Antibody variants against ribosomal silencing factor RsfS

The target is ribosomal silencing factor RsfS from Eubacteriales: MEKMIKKIHELLLDKKAQDIVTLSLKEVTTIADYFIVATGTSSTHINALSEHIEKELAKEHVYPKHKEGKLRGEWVLMDYTDIVIHIFNKELRSYYDLERIWNDAKRIEI

The starting antibody Fv, numbered sequentially along each chain, is: VH: QVQLVQSGAEVKKPGASVKVSCKAFGYTSNDYLIHWVRQAPGQGLEWVGWILFNIGLSRYAQKFQGRVTMTRDTSISTAYMELSRLRSDDTAVYYCARSLMKTREKMDSWGQGTMVTVSS VL: DIQMTQSPSSVSASVGDRVTIACQASQYISYNLNWYQQRPGKAPQLLIYKASKLQSGVPSRFSGSGSGTDFTLTINSLQPEDFATYYCQQSYTSPFTFGGGTKLEIK

All structures and binding outcomes described here are computed predictions, not measurements.

If VH D31I is tested, it should come out behind the starting design. In CDR-H1, Asp31 forms a salt bridge with target Arg100 and rests against target Ile101. Isoleucine cannot pair with that charge, which may be why the mutant has no reliable modelled placement.

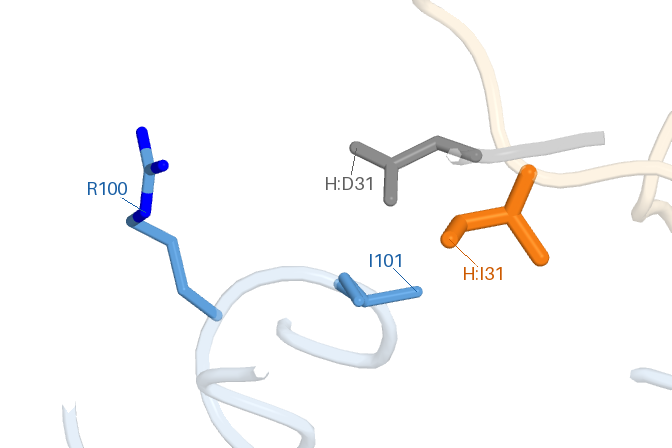
VH D31I beside target Arg100 and Ile101, with the old side chain gray, the new one orange and target residues blue. Each close-up shows one of several predicted models, with close polar atoms joined by dashes; some don't hold up in repeat predictions, and the text doesn't count them.

The mutant combining VH L57P and VL S94K should bind the target less avidly than the running best, still the starting design. VH Leu57, in CDR-H2, lies against target Ile31, Phe35, Leu77, Asp79 and Val84, while VL Ser94, in CDR-L3, only grazes target Thr30. No clear binding mode emerges. Proline probably covers the largely nonpolar patch poorly, but the two changes are not separated.

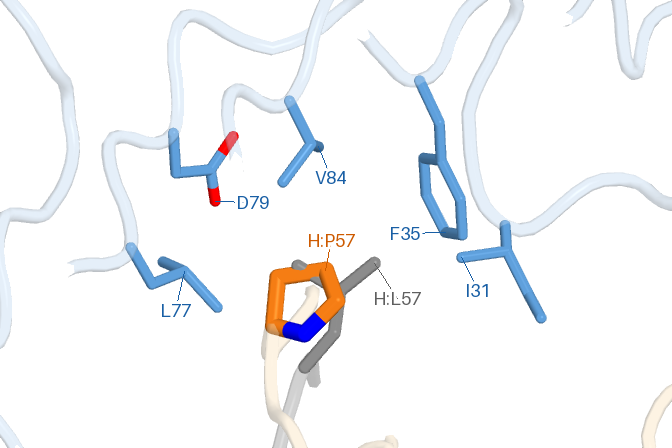
VH L57P with target Ile31, Phe35, Leu77, Asp79 and Val84.

Once VH L57K, R59S and R104H are made, the predicted interaction is undermined. VH Arg59, in CDR-H2, pairs with target Asp79 and hydrogen-bonds to the backbone of target Ile31 and Thr81, while VH Arg104, in CDR-H3, leans on target Trp102. The new contacts are uncertain, but placing a charge on the nonpolar patch and removing a salt bridge are both plausible costs.

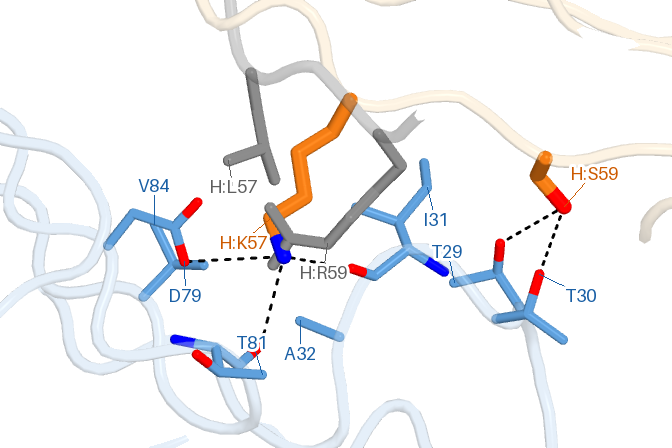
VH L57K and R59S near target Ile31, Asp79, Thr81 and Val84.

The predicted effect of VH I55F with VH K102R is strongly favorable, and this mutant becomes the running best. In CDR-H2, Ile55 reaches only target Leu98, whereas Phe55 meets target Trp75, Leu77, His86, Phe88, Tyr96 and Leu98. A broad nonpolar ring seems well suited to this aromatic pocket between strands and helix. In CDR-H3, Lys102 has no stable partner, and Arg102 only brushes target Val28, Ile101 and Trp102.

Elsewhere, VH Leu33 gains contact with target Ile31, and hydrogen bonds link VH Glu105 to target Thr30 and the VH Met101 backbone to target Trp102. VH Leu57 leaves target Ile31 and Phe35, and VH Arg59 loses its bond to that isoleucine's backbone. The contacts point toward the phenylalanine, though this pair alone cannot assign the credit.

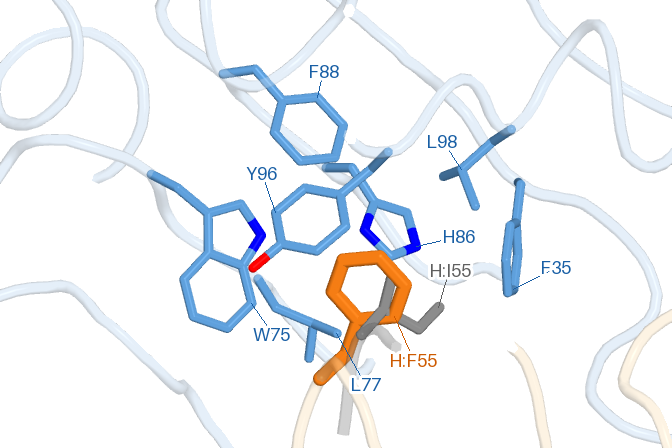
VH I55F among target Phe35, Trp75, Leu77, His86, Phe88, Tyr96 and Leu98.

If VH M101L, VH R104N and VL F96L are tested together, they should come out ahead of the running best, and all are carried forward. VH Leu101 keeps methionine's nonpolar contact with target Ile101 and Trp102, without the backbone hydrogen bond. VH Asn104 gives up the bond that arginine now makes to the target Lys26 backbone, and VL Leu96 only skims target Thr30, where phenylalanine sat more closely. The benefit may be indirect, since VH Arg102 settles against target Trp102 and VH Glu105 adds hydrogen bonds to target Thr29 and the Thr30 backbone.

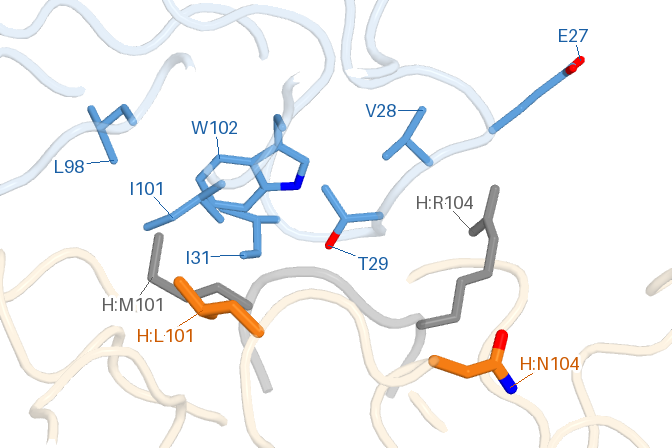
VH M101L and R104N near target Glu27, Val28, Thr29, Ile101 and Trp102.

The mutant with VH R102W and VL L96T should bind far less avidly than the running best. VH Arg102 lies along target Ile101 and Trp102 and forms a salt bridge with target Asp104. Tryptophan lacks the charge and hardly meets the other two residues. VL Thr96 has no lasting contact, and VH Glu105 loses its newly gained hydrogen bonds, so the damage could come from either site.

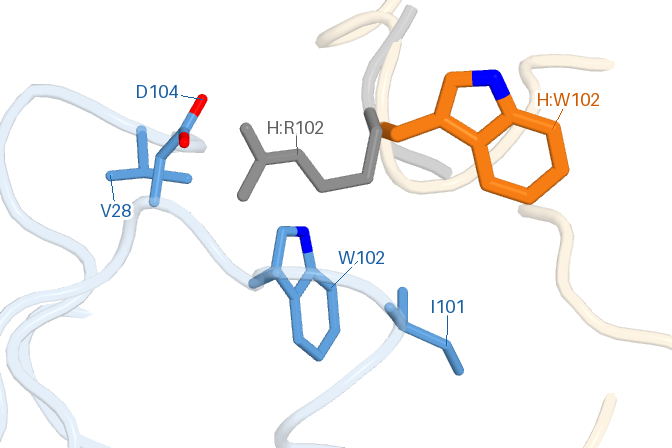
VH R102W with target Val28, Ile101, Trp102 and Asp104.

Once VH N54L, VH E105Q and VL S94N are made, the modelled interaction is severely undermined. VH Leu54 touches target Tyr96 as asparagine did, and VL Asn94 gains a bond to the target Thr30 backbone. In CDR-H3, however, Gln105 keeps only the Thr30 side-chain bond from glutamate's network with target Thr29 and Thr30. A carboxylate may hold this hydroxyl-rich loop better than an amide. VH Leu57 also leaves target Val84, and VH Arg102 leaves target Trp102.

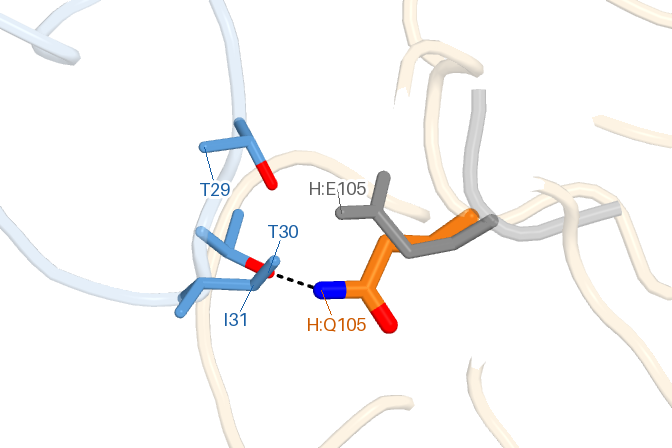
VH E105Q beside target Thr29, Thr30 and Ile31.

The computed effect of VH N104R on binding is favorable, and the starting residue returns to the running best. Where asparagine has no steady partner, arginine hydrogen-bonds to the backbone of target Lys26 and Glu27 and lies across Val28 and Thr29. Its length and hydrogen-bond donors probably suit this loop's carbonyls. The VH Leu101 backbone now bonds to target Trp102 and VH Glu105 presses against target Thr29, although VH Arg102 lets go of target Trp102 and Asp104.

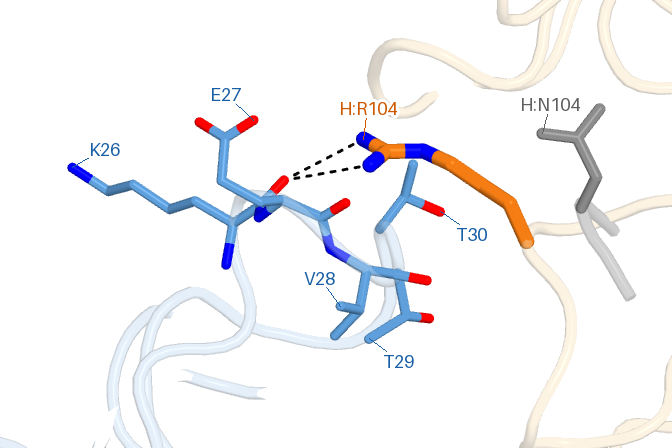
VH N104R along target Lys26, Glu27, Val28, Thr29 and Thr30.

If VH F55I, VH E105Q and VL T93S are tested together, they should come out far behind the running best. VH Ile55 touches target Phe35 and Trp75 and makes a backbone hydrogen bond to target Lys70, but abandons most of the pocket. VH Gln105 again holds only target Thr30, and VL Ser93 loses a marginal contact with it. Packing against target Tyr96 and Ile101 also diminishes, so the cost is plausibly spread over several sites.

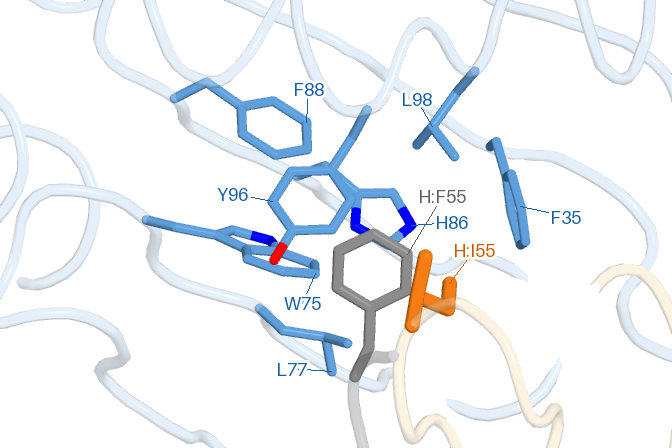
VH F55I among target Phe35, Trp75, Leu77, His86, Phe88, Tyr96 and Leu98.

The mutant with VH W50Y, F55Y and T103E should bind much less avidly than the running best. VH Trp50, in CDR-H2, covers target Ile31, VH Phe55 fills the pocket, and VH Thr103 just reaches target Val28. The mutant cannot be placed with confidence. A smaller ring, a hydroxyl in the pocket or the added charge could each contribute.

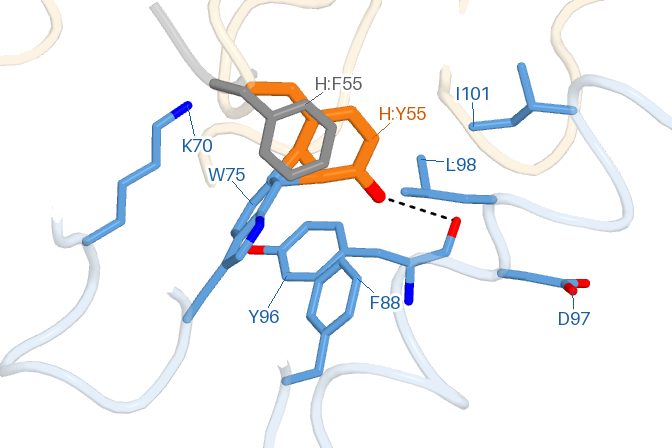
VH F55Y near target Lys70, Trp75, Phe88, Tyr96 and Leu98.

Once VH L33A is made, the interaction is expected to weaken. Leu33, in CDR-H1, rests on target Ile31, whereas alanine makes no stable contact. VH Leu52 and Leu57 move onto that isoleucine but apparently do not replace the lost nonpolar surface, and VH Arg104 slips off target Thr29.

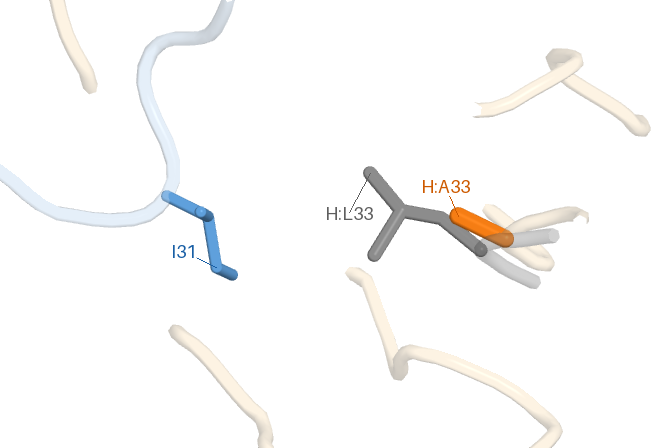
VH L33A beside target Ile31.

The predicted effect of VH W50R with VH F55Y is strongly detrimental. Arginine puts a charge where tryptophan covered target Ile31, and tyrosine again adds a polar group to the ring that occupies the pocket. No dependable complex results. Tyrosine is common to both poor mutants involving VH Trp50, so neither position can be blamed alone.

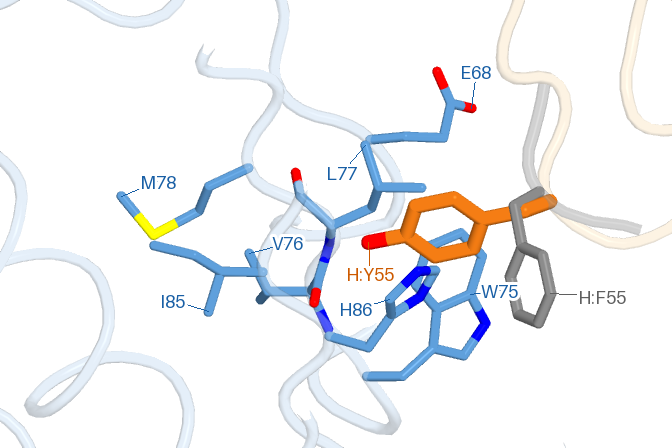
VH F55Y, laid onto the earlier design's pose, near target Glu68, Trp75, Leu77 and His86.

If VH F55I is tested alone, it should come out far behind the running best. Isoleucine keeps only target Trp75 from the pocket, and its backbone bond to target Lys70 seems poor compensation. VH Asn54 loses target Tyr96, and VH Leu101 loses its bond to target Trp102, despite new packing by VH Leu52, Leu57 and Arg102. This single change isolates the phenylalanine as a major contributor, most likely because it fills the pocket.

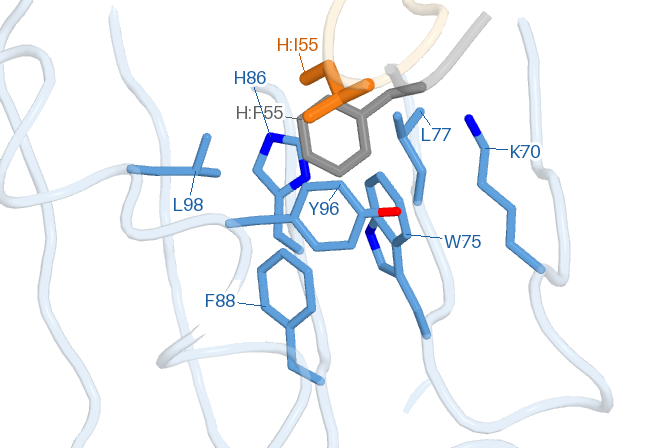
VH F55I with target Lys70, Trp75, Leu77, His86, Phe88, Tyr96 and Leu98.

The mutant with VH F55Q, VH R59N and VL Y92S should bind far less avidly than the running best. It gives up both the pocket-filling ring and the charge that pairs with target Asp79, and its position on the target is uncertain. These losses seem likelier causes than the removal of VL Tyr92, which only grazes target Thr30.

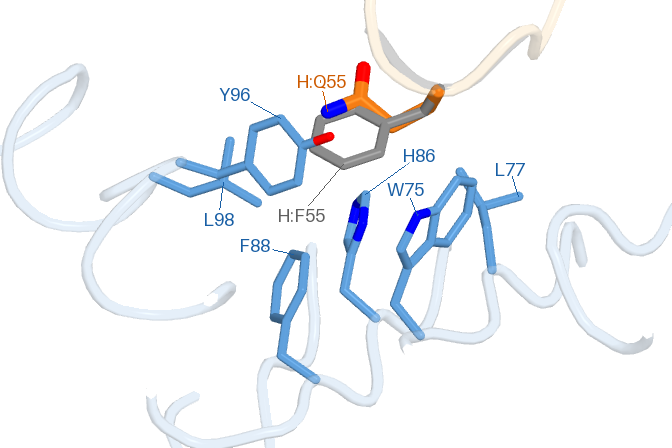
VH F55Q, laid onto the earlier design's pose, among target Trp75, Leu77, His86, Phe88, Tyr96 and Leu98.

Once VL T93R is made, the predicted interaction is preserved much as in the running best, and the change is not kept. Threonine and arginine alike make only glancing contact with target Thr30. This CDR-L3 position appears peripheral enough to tolerate a long, charged side chain.

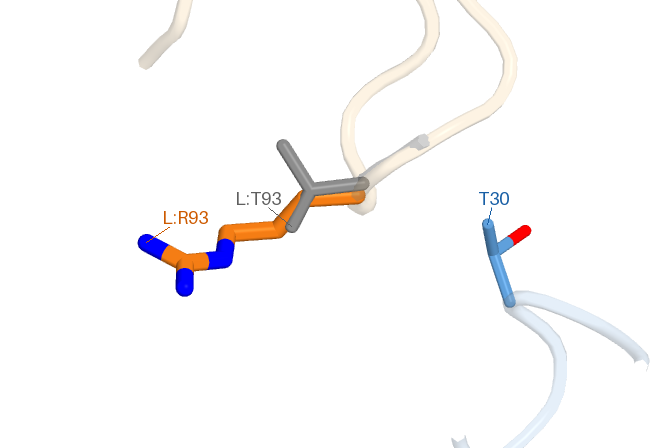
VL T93R beside target Thr30.

The computed effect of VH N54D, F55I and R104F is strongly detrimental. Aspartate brings a charge next to target Tyr96, and phenylalanine cannot donate arginine's hydrogen bonds to the target Lys26 and Glu27 backbone. With no trustworthy placement their shares are unknown, and F55I is already costly by itself.

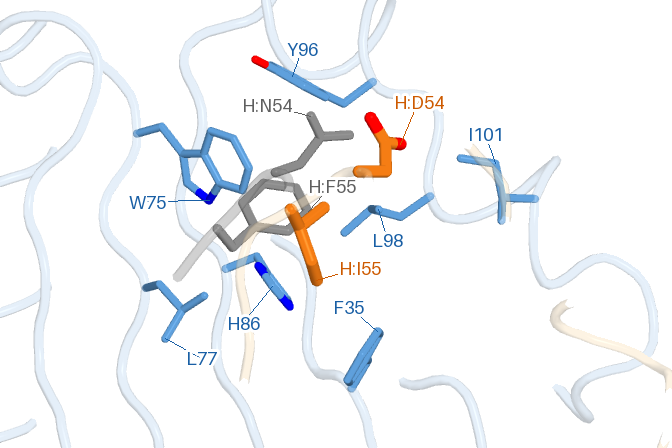
VH F55I and N54D near target Trp75, Leu77, His86, Tyr96 and Leu98.

If VH R104W, VL T93Y and VL L96P are tested together, they should come out far behind the running best. The model finds no convincing arrangement. Tryptophan probably cannot reproduce arginine's hold on target Lys26 through Thr29. Both original VL residues merely skim target Thr30, though proline might also distort CDR-L3.

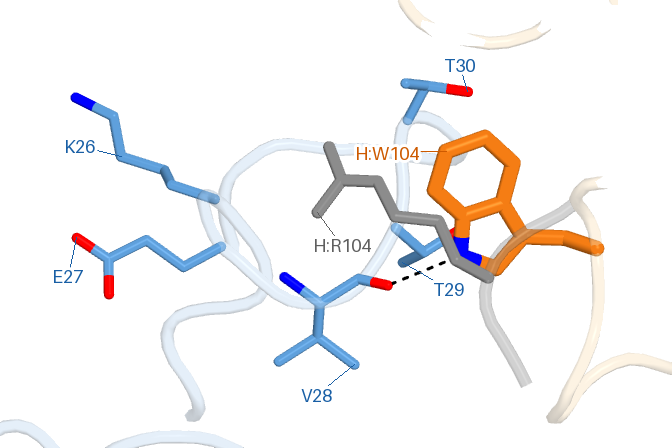
VH R104W along target Lys26, Glu27, Val28, Thr29 and Thr30.

The VH L57V mutant should bind much less avidly than the running best. Leucine spans target Leu77, Asp79 and Val84 on the strands, while valine reaches only Leu77. VH Arg59 gains packing against target Thr81, evidently too little to compensate. As both side chains are nonpolar, reach and shape appear to matter here.

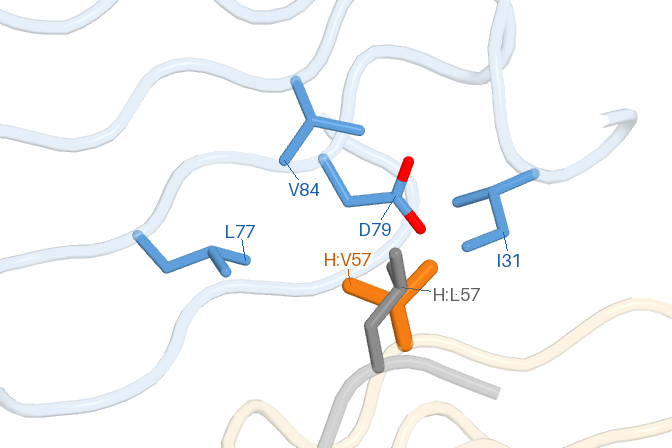
VH L57V with target Ile31, Leu77, Asp79 and Val84.

The best design overall carries VH I55F, M101L and K102R with VL F96L. It is predicted to bind far better than the start, through a confidently modelled interface.

Its sequence is: VH: QVQLVQSGAEVKKPGASVKVSCKAFGYTSNDYLIHWVRQAPGQGLEWVGWILFNFGLSRYAQKFQGRVTMTRDTSISTAYMELSRLRSDDTAVYYCARSLLRTREKMDSWGQGTMVTVSS VL: DIQMTQSPSSVSASVGDRVTIACQASQYISYNLNWYQQRPGKAPQLLIYKASKLQSGVPSRFSGSGSGTDFTLTINSLQPEDFATYYCQQSYTSPLTFGGGTKLEIK

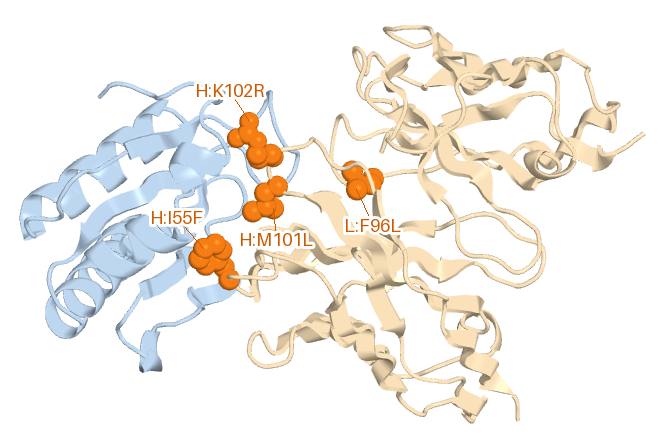
The final complex, with the target pale blue, the binder pale orange and side chains that differ from the start as orange spheres.

The predictions favor an interface carried by VH, with a nonpolar core and polar anchors. Single changes support phenylalanine at VH 55 for the pocket around target Trp75, Phe88 and Tyr96, leucine at VH 57 to span the strands, leucine at VH 33 to cover target Ile31, and arginine at VH 104 to bond with the target Lys26 and Glu27 backbone. Smaller replacements at these positions are best avoided, even nonpolar ones.

Less directly, combined changes and contacts favor VH Glu105 at target Thr29 and Thr30, VH Arg59 opposite target Asp79, VH Trp50 over target Ile31, and VH Leu101 and Arg102 around target Ile101. They count against polar groups at VH 55, proline or a charge at VH 57, and aromatic replacements at VH 102 and 104. In the starting design, aspartate is preferred to isoleucine at VH 31. VL sits at the margin, where a larger, charged residue at position 93 brings no predicted gain.